# Fitting a minibinder to the strand edge of CupB1

An exposed beta strand poses a chemical problem: its backbone wants hydrogen bonds, while the side chains around it mix greasy patches with polar groups that are costly to bury. Such a site appears on CupB1, a type I pilus biogenesis protein from Pseudomonadota. An 83-residue minibinder addresses it with its third strand and first helix.

Nothing here has been made or assayed; all structures and binding effects are computed.

Target sequence: MKRTAIASLLALASCLPAVSQAADGKIQFEGSISDATCLINGNAPGENNVTYVNLGSGIPLSKFTAVNKGSDYAEFALNLSGPQCANGKKVSIAFDPNGNGNIDQSTGNLVLIGSSAADGVQIEVSNNYKGTGTDGDVDNKAKIQLGQAESAPQQATIAGNTAQLFYRARYIQTKATVKAGAGVSYIRYILAYQ

Starting binder, the first running best: MSDKEMYKLKYKLAKIASQLIKEYGDKVSDEELRRKVEEALRRLAEEAGYEVKVKVENGVLFVFLYDKEGELAMMLEIPLKEQ

Co-folded model of the target and the binder:
């Protein structure tokens, strides 16, 4: 069987009968075998692994001079690491296609959440890959149409038990009139190994 | 299959799984969720030439695709709660 299955803790299979023989002791082998996955920005995958991206505070309304104008980009990365981040695997992500309800399907952006949210702006997410070779498109800075599959997503090959996926985000104007307010949103992402 | 074709398949699988997690994740047991997701993905995976298996472990839903030789071709790692 070539598939690596989730392994149990090994139990020592032999026990000496106690009747006529004293065993001097046992050697107990312990450990586990599991599917190899990466730490993401230093933490295990799961509900508590949040990557925070600061898009800036106090961004003046004068930055938003027309629909499709935006704030400066904030760069961020998913840094994959750890002894179980297996070399040779290729990794990519899909931002959750269902977006937790935060995707505006007409723009492909994240809507701002909360009762104090700004109006007339959304969050644009783009690739920001600057690598060389075939691990992704060279100079891939394409906007990601959230909710749709990318035609040329980033892909990284794990080497030295690490890999990186690079992104950027900004506020982008979506209405003629922008109303100041909070600029918070979030999206889940899904890692894919191959 | 090309990397781009594989990515499109991954995205379709992720979309179906994510929808089921959102719809049922708080309403059914982990084993029932596993079964719903595995059944929902089976036709799409088989049409692409893969056997699908789904596992739920430690708050993460895993999707495994195996080729006809039984080799693991792809794995998705989908958290059951928001990250």
């Amino acid at each position: 069987m070539k598939r690596t299955a989730i392994a149990s803790l090994l139990a020592l299979a032999s026990c000496l009968p106690a009747v006529s023989q004293a065993a001097d002791g046992k050697i107990q082998f312990e450990g586990s075998i599991s599917d190899a996955t990466c730490l993401i920005n230093g933490n295990a995958p799961g509900e508590n692994n949040v990557t925070y991206v600061n898009l800036g505070s106090g961004i003046p309304l004068s930055k938003f001079t027309a629909v499709n104008k935006g704030s400066d980009y904030a760069e961020f990365a998913l840094n994959l690491s750890g002894p179980q981040c297996a070399n040779g695997k290729k990794v990519s992500i899909a931002f959750d296609p269902n977006g937790n309800g935060n995707i505006d399907q007409s723009t492909g952006n994240l809507v701002l959440i909360g009762s104090s949210a700004a109006d007339g702006v959304q969050i644009e997410v783009s690739n920001n890959y600057k690598g060389t070779g075939t691990d992704g498109d060279v100079d891939n800075k394409a906007k990601i149409q959230l909710g749709q599959a990318e035609s040329a997503p980033q892909q990284a090959t794990i080497a030295g038990n690490t890999a990186q996926l690079f992104y950027r985000a900004r506020y982008i104007q979506t209405k003629a009139t922008v109303k100041a307010g909070a600029g918070v949103s979030y999206i889940r992402y899904i890692l894919a190994y191959q | 299959m090309s990397d781009k074709e594989m990515y499109k398949l991954k995205y379709k699988l992720a979309k179906i799984a994510s929808q089921l997690i959102k719809e049922y994740g708080d309403k059914v047991s982990d084993e029932e969720l596993r079964r719903k997701v595995e059944e929902a993905l089976r036709r799409l995976a088989e049409e692409a030439g893969y056997e699908v298996k789904v596992k739920v472990e430690n708050g993460v839903l895993f999707v495994f695709l195996y080729d006809k030789e039984g080799e693991l071709a792809m794995m998705l790692e989908i958290p059951l709660k928001e990250q």

Every replacement is in the binder, and each round begins from the running best.

## Round 1

Problem: Is predicted binding preserved, improved or reduced by changing leucine 76 to phenylalanine?

Solution: Sharply reduced. Leu76, on the third strand, rests against target Ala192, and the variant cannot be placed with confidence. A rigid ring may be too bulky between strand and helix. Leucine stays.

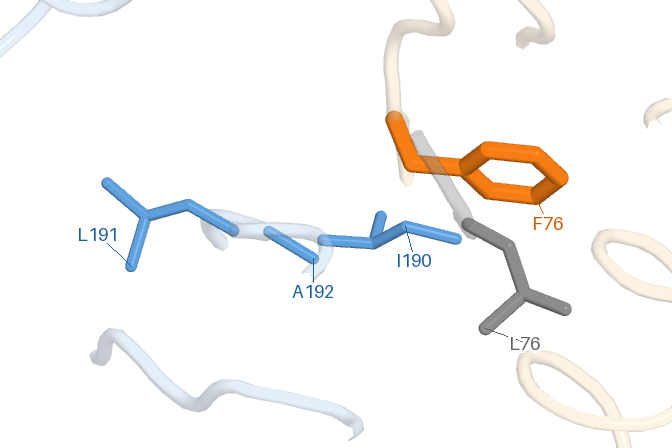
Leucine 76 to phenylalanine near target Ile190, Leu191 and Ala192, with the old side chain gray, the new orange and the target blue. In every panel, a dashed line is a polar contact in that particular model; only those that persist from model to model count as bonds in the text.

## Round 2

Problem: With tyrosine 7 to glutamine and glutamate 82 to alanine, is binding predicted to strengthen?

Solution: No, it appears far weaker, and no reliable pose emerges. Helical Tyr7 covers target Ala149, Glu150 and Pro153, while loop residue Glu82 meets target Asn100 and Tyr186. Both replacements remove surface, so either could be responsible. Neither is kept.

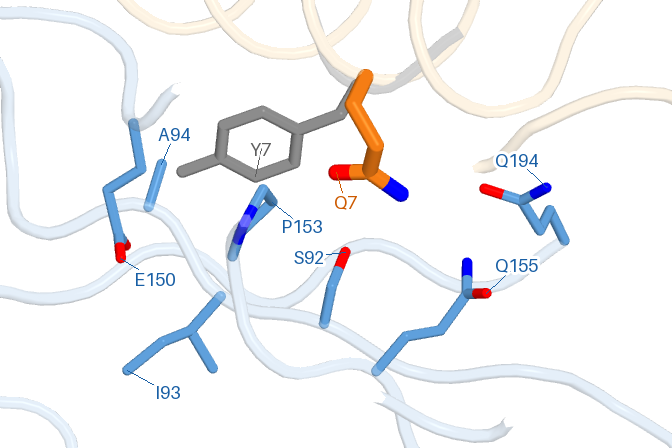
Tyrosine 7 to glutamine, laid onto the earlier pose, near target Ile93, Glu150 and Pro153.

## Round 3

Problem: Does lysine 4 to phenylalanine, with tyrosine 11 to arginine, gain or lose predicted affinity?

Solution: It loses heavily, with no trustworthy pose. On the helix, Lys4 only grazes target Ser151, but Tyr11 lies against target Ala94, Pro97 and Gly147 through Ala149, hydrogen bonding to the backbone of Gly147 and Gln148. A charge may suit that uncharged patch poorly, though the pairing prevents firm blame. Both are dropped.

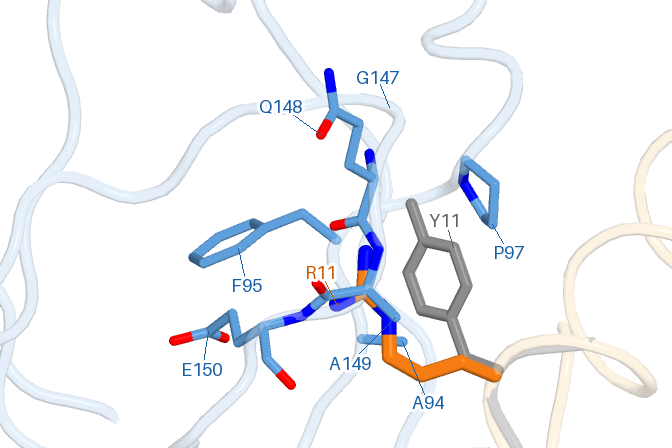
Tyrosine 11 to arginine, laid onto the earlier pose, near target Ala94, Pro97 and Gln148.

## Round 4

Problem: How does glutamate 71 to aspartate, with isoleucine 78 to glutamate, compare with the running best in predicted affinity?

Solution: It falls far short, and its placement is uncertain. Glu71 sits in a loop without lasting target contact, whereas strand residue Ile78 meets target Ile190. Burying a carboxylate there is the likelier cause. The running best stands.

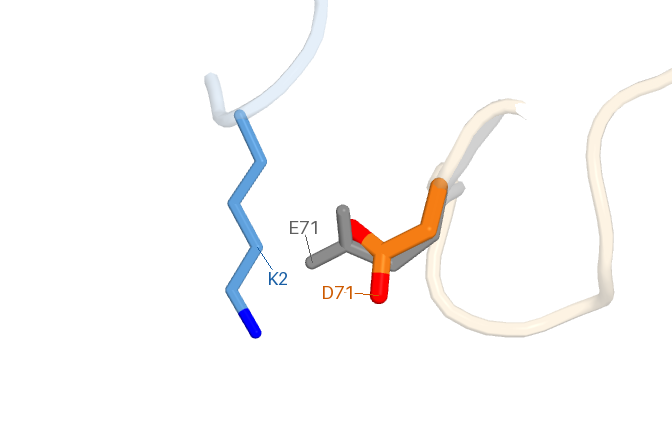
Glutamate 71 to aspartate, laid onto the earlier pose, with target Lys2.

## Round 5

Problem: After tyrosine 11 to tryptophan, is binding modelled as more or less avid?

Solution: Apparently neither. Tryptophan covers the same target residues but lacks tyrosine's hydrogen bonds to the Gly147 and Gln148 backbone. Those bonds seem dispensable when a larger ring fills the space. Tyrosine stays.

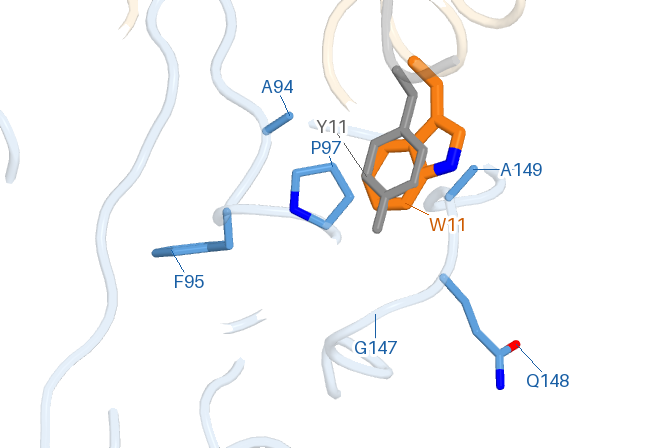
Tyrosine 11 to tryptophan near target Ala94, Pro97 and Gly147 through Ala149.

## Round 6

Problem: Do alanine 14 to valine and tyrosine 66 to phenylalanine make a stronger or weaker predicted binder?

Solution: Neither; it looks equivalent. Helical Val14 retains target Ile190 and adds Pro97, while position 66, on the second strand, stays out of contact. Binder Lys10 gains a hydrogen bond to the target Ile93 backbone, but it and binder Asp3 lose theirs to target Gln194. These shifts may cancel, and neither replacement is kept.

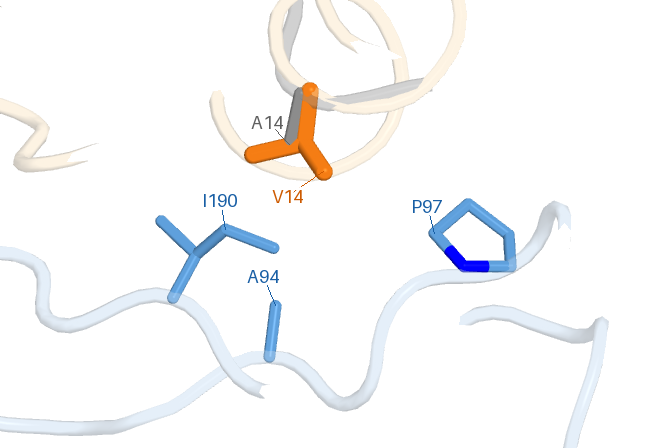
Alanine 14 to valine near target Ala94, Pro97 and Ile190.

## Round 7

Problem: Is predicted binding preserved, improved or reduced by tyrosine 11 to tryptophan with methionine 74 to alanine?

Solution: Improved, making this the running best. Trp11 covers target Pro97 and Gly147 through Ala149, and binder Tyr7 gains a hydrogen bond to the target Glu150 backbone. Since tryptophan alone was neutral, Ala74 seems to matter, by itself or in combination. Its contacts explain little: this strand position brushes target Tyr193 before, and Tyr193 and Gln194 after.

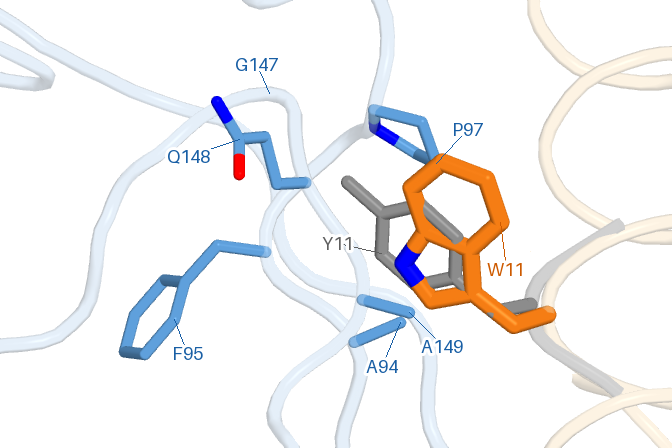
Tyrosine 11 to tryptophan beside target Pro97, Gln148 and Ala149.

## Round 8

Problem: With asparagine 58 to serine and glutamate 82 to glutamine, is binding predicted to strengthen?

Solution: No, it appears comparable. Loop position 58 makes no lasting contact either way. Glu82 lies against target Asn100, Tyr186 and Arg188, near the like-charged Asp96. Glutamine removes that repulsion but only skims Tyr186 and Arg188, perhaps an even trade. Neither is retained.

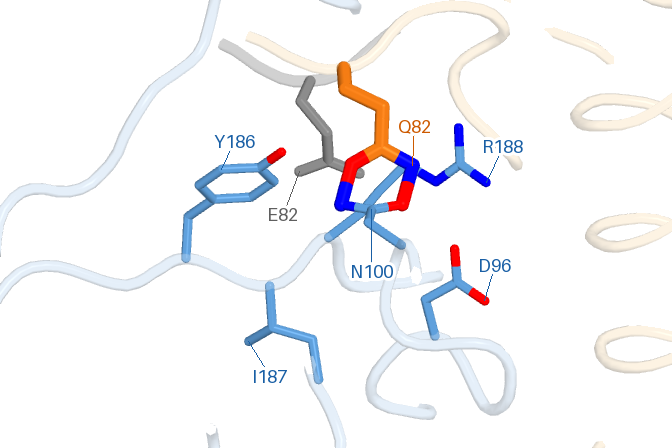
Glutamate 82 to glutamine near target Asp96, Tyr186 and Arg188.

## Round 9

Problem: Does leucine 76 to serine, with isoleucine 78 to tryptophan, gain or lose predicted affinity?

Solution: It loses greatly, and no dependable pose is found. The original side chains meet target Ala192 and Ile190, respectively. Serine may leave a polar gap and tryptophan may crowd the strand, but their effects cannot be separated. Both are discarded.

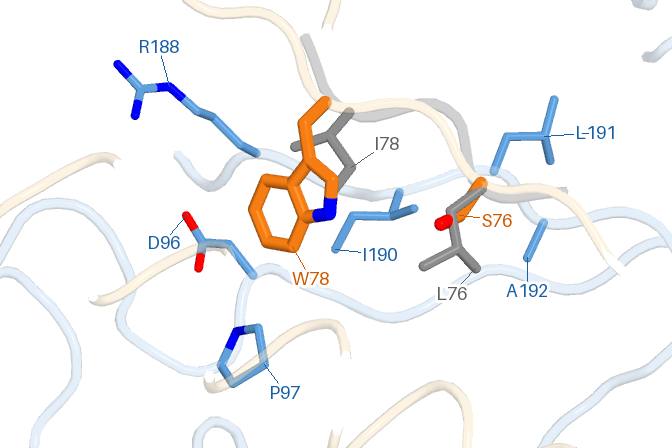
Leucine 76 to serine and isoleucine 78 to tryptophan near target Ile190 and Ala192.

## Round 10

Problem: How does tryptophan 11 to phenylalanine, with glutamate 77 to asparagine, compare in predicted affinity?

Solution: It falls well below the running best. Phe11 exchanges target Gly147 for Ala94. On the strand, Asn77 keeps the backbone pairing with target Leu191 but loses glutamate's contacts with Thr37, Pro45 and Tyr193. Shorter reach at either position could be the cause, and both are dropped.

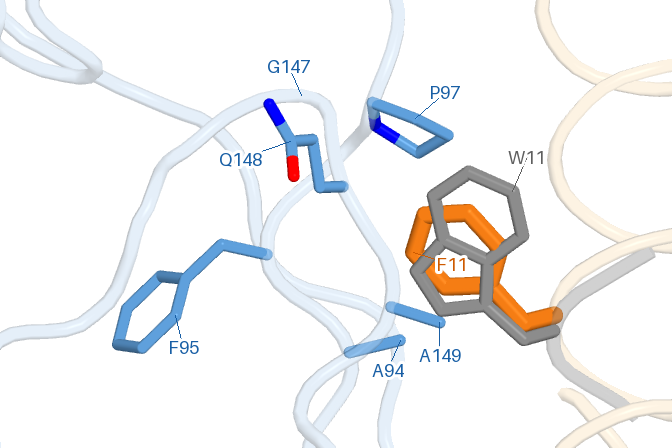
Tryptophan 11 to phenylalanine near target Ala94, Pro97 and Gly147.

## Round 11

Problem: After alanine 14 to threonine, is binding modelled as more or less avid?

Solution: Much less avid, it seems, with the pose in doubt. Ala14 faces target Ile190. Similarly sized valine was tolerated in round 6, which suggests that the trouble is a hydroxyl in nonpolar surroundings. Alanine stays.

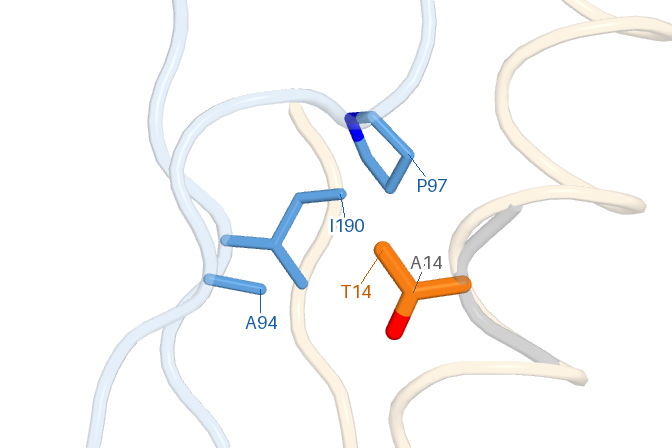
Alanine 14 to threonine, laid onto the earlier pose, near target Ala94, Pro97 and Ile190.

## Round 12

Problem: Do lysine 22 to asparagine and glutamate 82 to tryptophan make a stronger or weaker predicted binder?

Solution: A stronger one, and the new running best. Helical Lys22 only skirts target Asn98, Asn100 and Gly101, whereas Asn22 hydrogen bonds to target Arg188. Trp82 removes the charge near target Asp96 while keeping the contacts that glutamine weakened. Binder Ile78 now reaches Arg188 too. Either replacement, or both, may supply the gain.

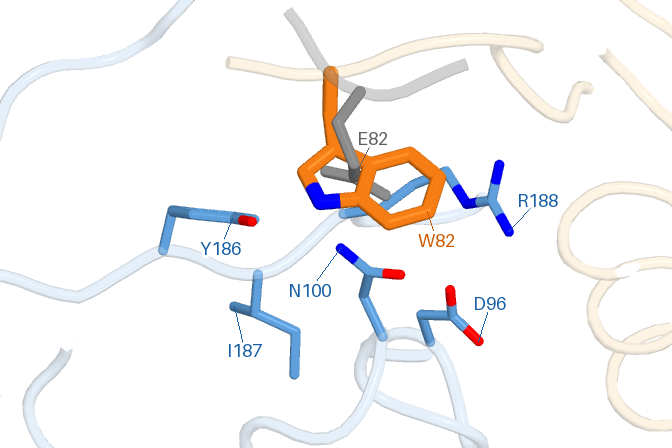
Glutamate 82 to tryptophan near target Asp96, Asn100, Tyr186 and Arg188.

## Round 13

Problem: Is predicted binding preserved, improved or reduced by changing glutamate 77 to alanine?

Solution: Reduced. The backbone hydrogen bonding to target Leu191 survives, but packing against Thr37, Pro45 and Leu191 disappears. Binder Ala14 and Phe64 also lose target Ile190 and Asp35, respectively. Strand pairing apparently needs support from this side chain, so glutamate stays.

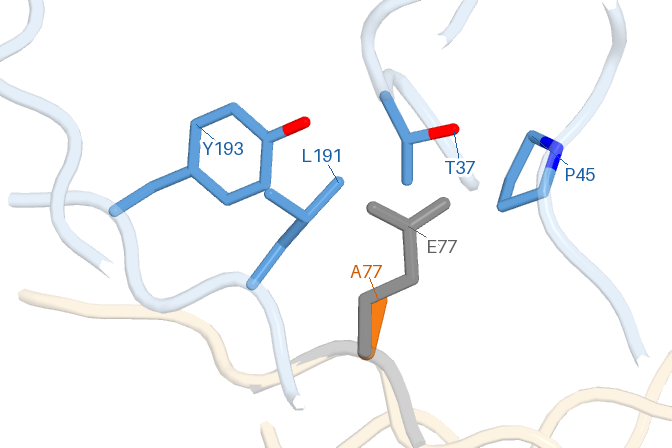
Glutamate 77 to alanine near target Thr37, Pro45 and Leu191.

## Round 14

Problem: With glutamine 19 to serine and glutamate 69 to aspartate, is binding predicted to strengthen?

Solution: No, it appears about the same. Helix position 19 just reaches target Asn98 with either residue, and loop position 69 has no persistent contact. Both seem peripheral, and the running best is unchanged.

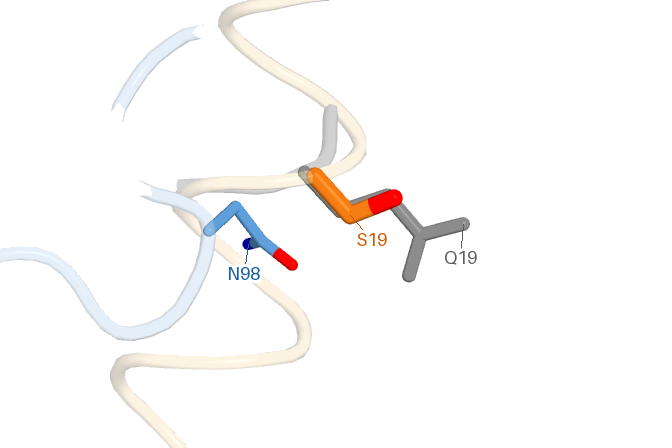
Glutamine 19 to serine beside target Asn98.

## Round 15

Problem: Does lysine 10 to methionine gain or lose predicted affinity?

Solution: It gains, becoming the running best. Lys10 touches target Ala192 and hydrogen bonds to Gln194; Met10 nestles against both. Binder Tyr7 shifts from target Ala149 and Glu150 to Ser92 and Ile93, hydrogen bonding to the Ile93 backbone, and binder Asp3 now bonds to target Gln194 through backbone. Methionine plausibly supplies lysine's reach without the cost of burying a charge.

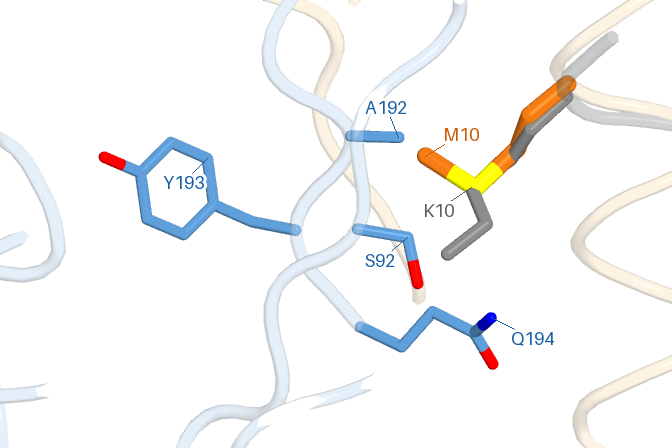
Lysine 10 to methionine near target Ser92, Ala192 and Gln194.

## Round 16

Problem: How does glutamate 77 to leucine compare with the running best in predicted affinity?

Solution: It falls short and is dropped. Leucine retains target Pro45 and Leu191, backbone pairing included, and adds Thr37 and Tyr193, although binder Tyr7 loses its packing against target Ile93. The added contacts do not explain the decline. Together with the alanine result, it hints that both length and polarity matter here.

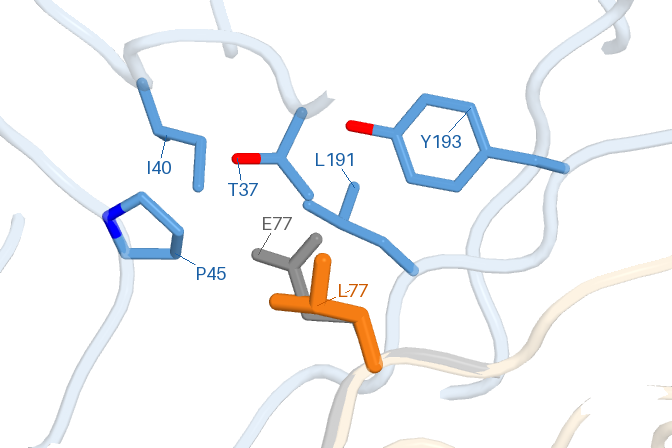
Glutamate 77 to leucine near target Thr37, Pro45, Leu191 and Tyr193.

## Round 17

Problem: After alanine 14 to valine and lysine 15 to tyrosine, is binding modelled as more or less avid?

Solution: Less avid, it seems. Val14 adds target Ala94 to Ile190, and Tyr15 preserves lysine's contact with target Pro97 and backbone hydrogen bond to Asn98. However, binder Tyr7 and Ile78 lose packing against target Ile93 and Arg188, respectively. The combined bulk may nudge the helix aside. Neither is kept.

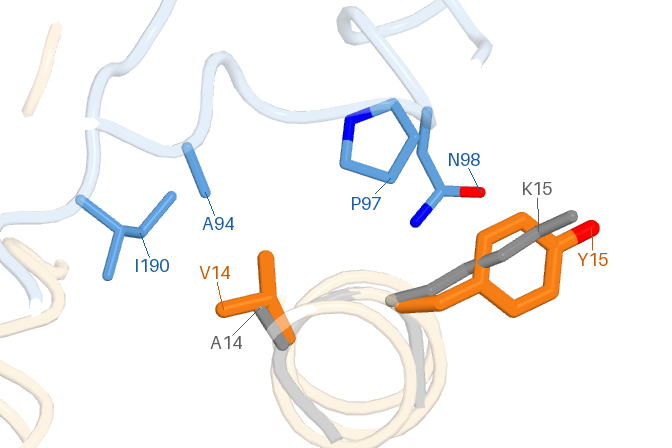
Alanine 14 to valine and lysine 15 to tyrosine near target Ala94, Pro97, Asn98 and Ile190.

## Round 18

Problem: Do methionine 10 to leucine and tryptophan 11 to isoleucine make a stronger or weaker predicted binder?

Solution: A weaker one. Leu10 keeps target Gln194 but loses Ala192. Ile11 reaches only target Ala94 and Ala149, giving up Pro97, Gly147 and Gln148, and binder Tyr7 loses packing against target Ile93. These shorter, branched side chains probably cover too little, and both are discarded.

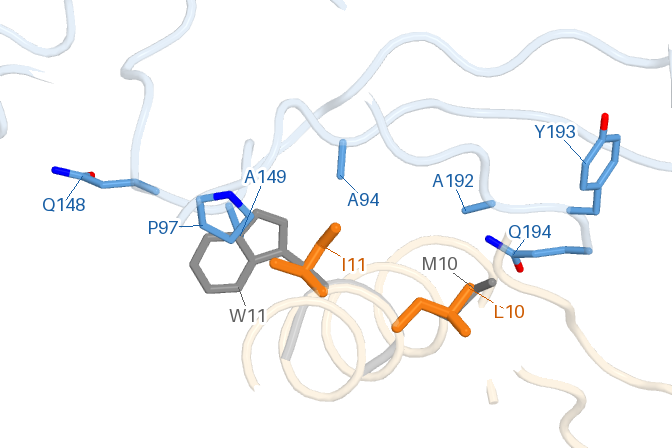
Methionine 10 to leucine and tryptophan 11 to isoleucine near target Ala94, Pro97, Ala192 and Gln194.

## What this target wants

The overall best is the round 15 design, carrying Met10, Trp11, Asn22, Ala74 and Trp82. Its interface is confidently modelled, and its predicted binding far exceeds the starting binder's.

Final binder: MSDKEMYKLMWKLAKIASQLINEYGDKVSDEELRRKVEEALRRLAEEAGYEVKVKVENGVLFVFLYDKEGELAAMLEIPLKWQ

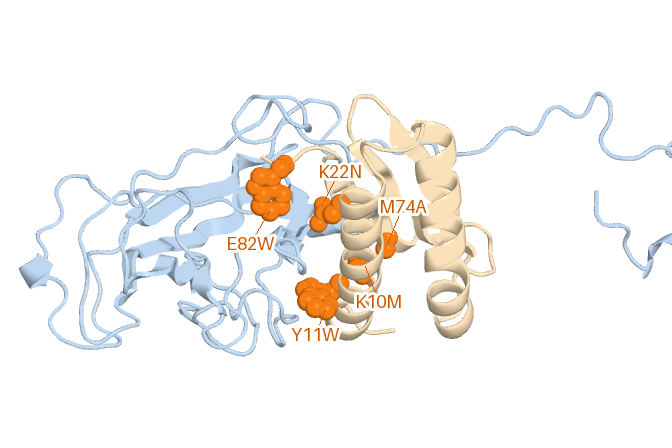
The final complex, with the target pale blue, the binder pale orange and the side chains that differ from the start as orange spheres.

The predictions favor a binder strand that pairs through Met75 and Glu77 with target Tyr193 and Leu191. Medium aliphatic side chains suit binder positions 76 and 78, over target Ala192 and Ile190, and glutamate fares best among those tried at 77.

On the binder's helix, they favor tyrosine at 7, a long uncharged side chain at 10, a large aromatic at 11 and a small nonpolar residue at 14. Polar anchors flank this core: binder Asp3 forms a salt bridge with target Lys90, and binder Ser18 hydrogen bonds to target Asp96, Asn98 and Arg188. Binder Asn22 and Trp82, favored as a pair, also engage that arginine.

The models argue against charges or hydroxyls facing target Ile190, rings at binder positions 76 and 78, and shorter side chains at 77, though several of these warnings rest on paired replacements.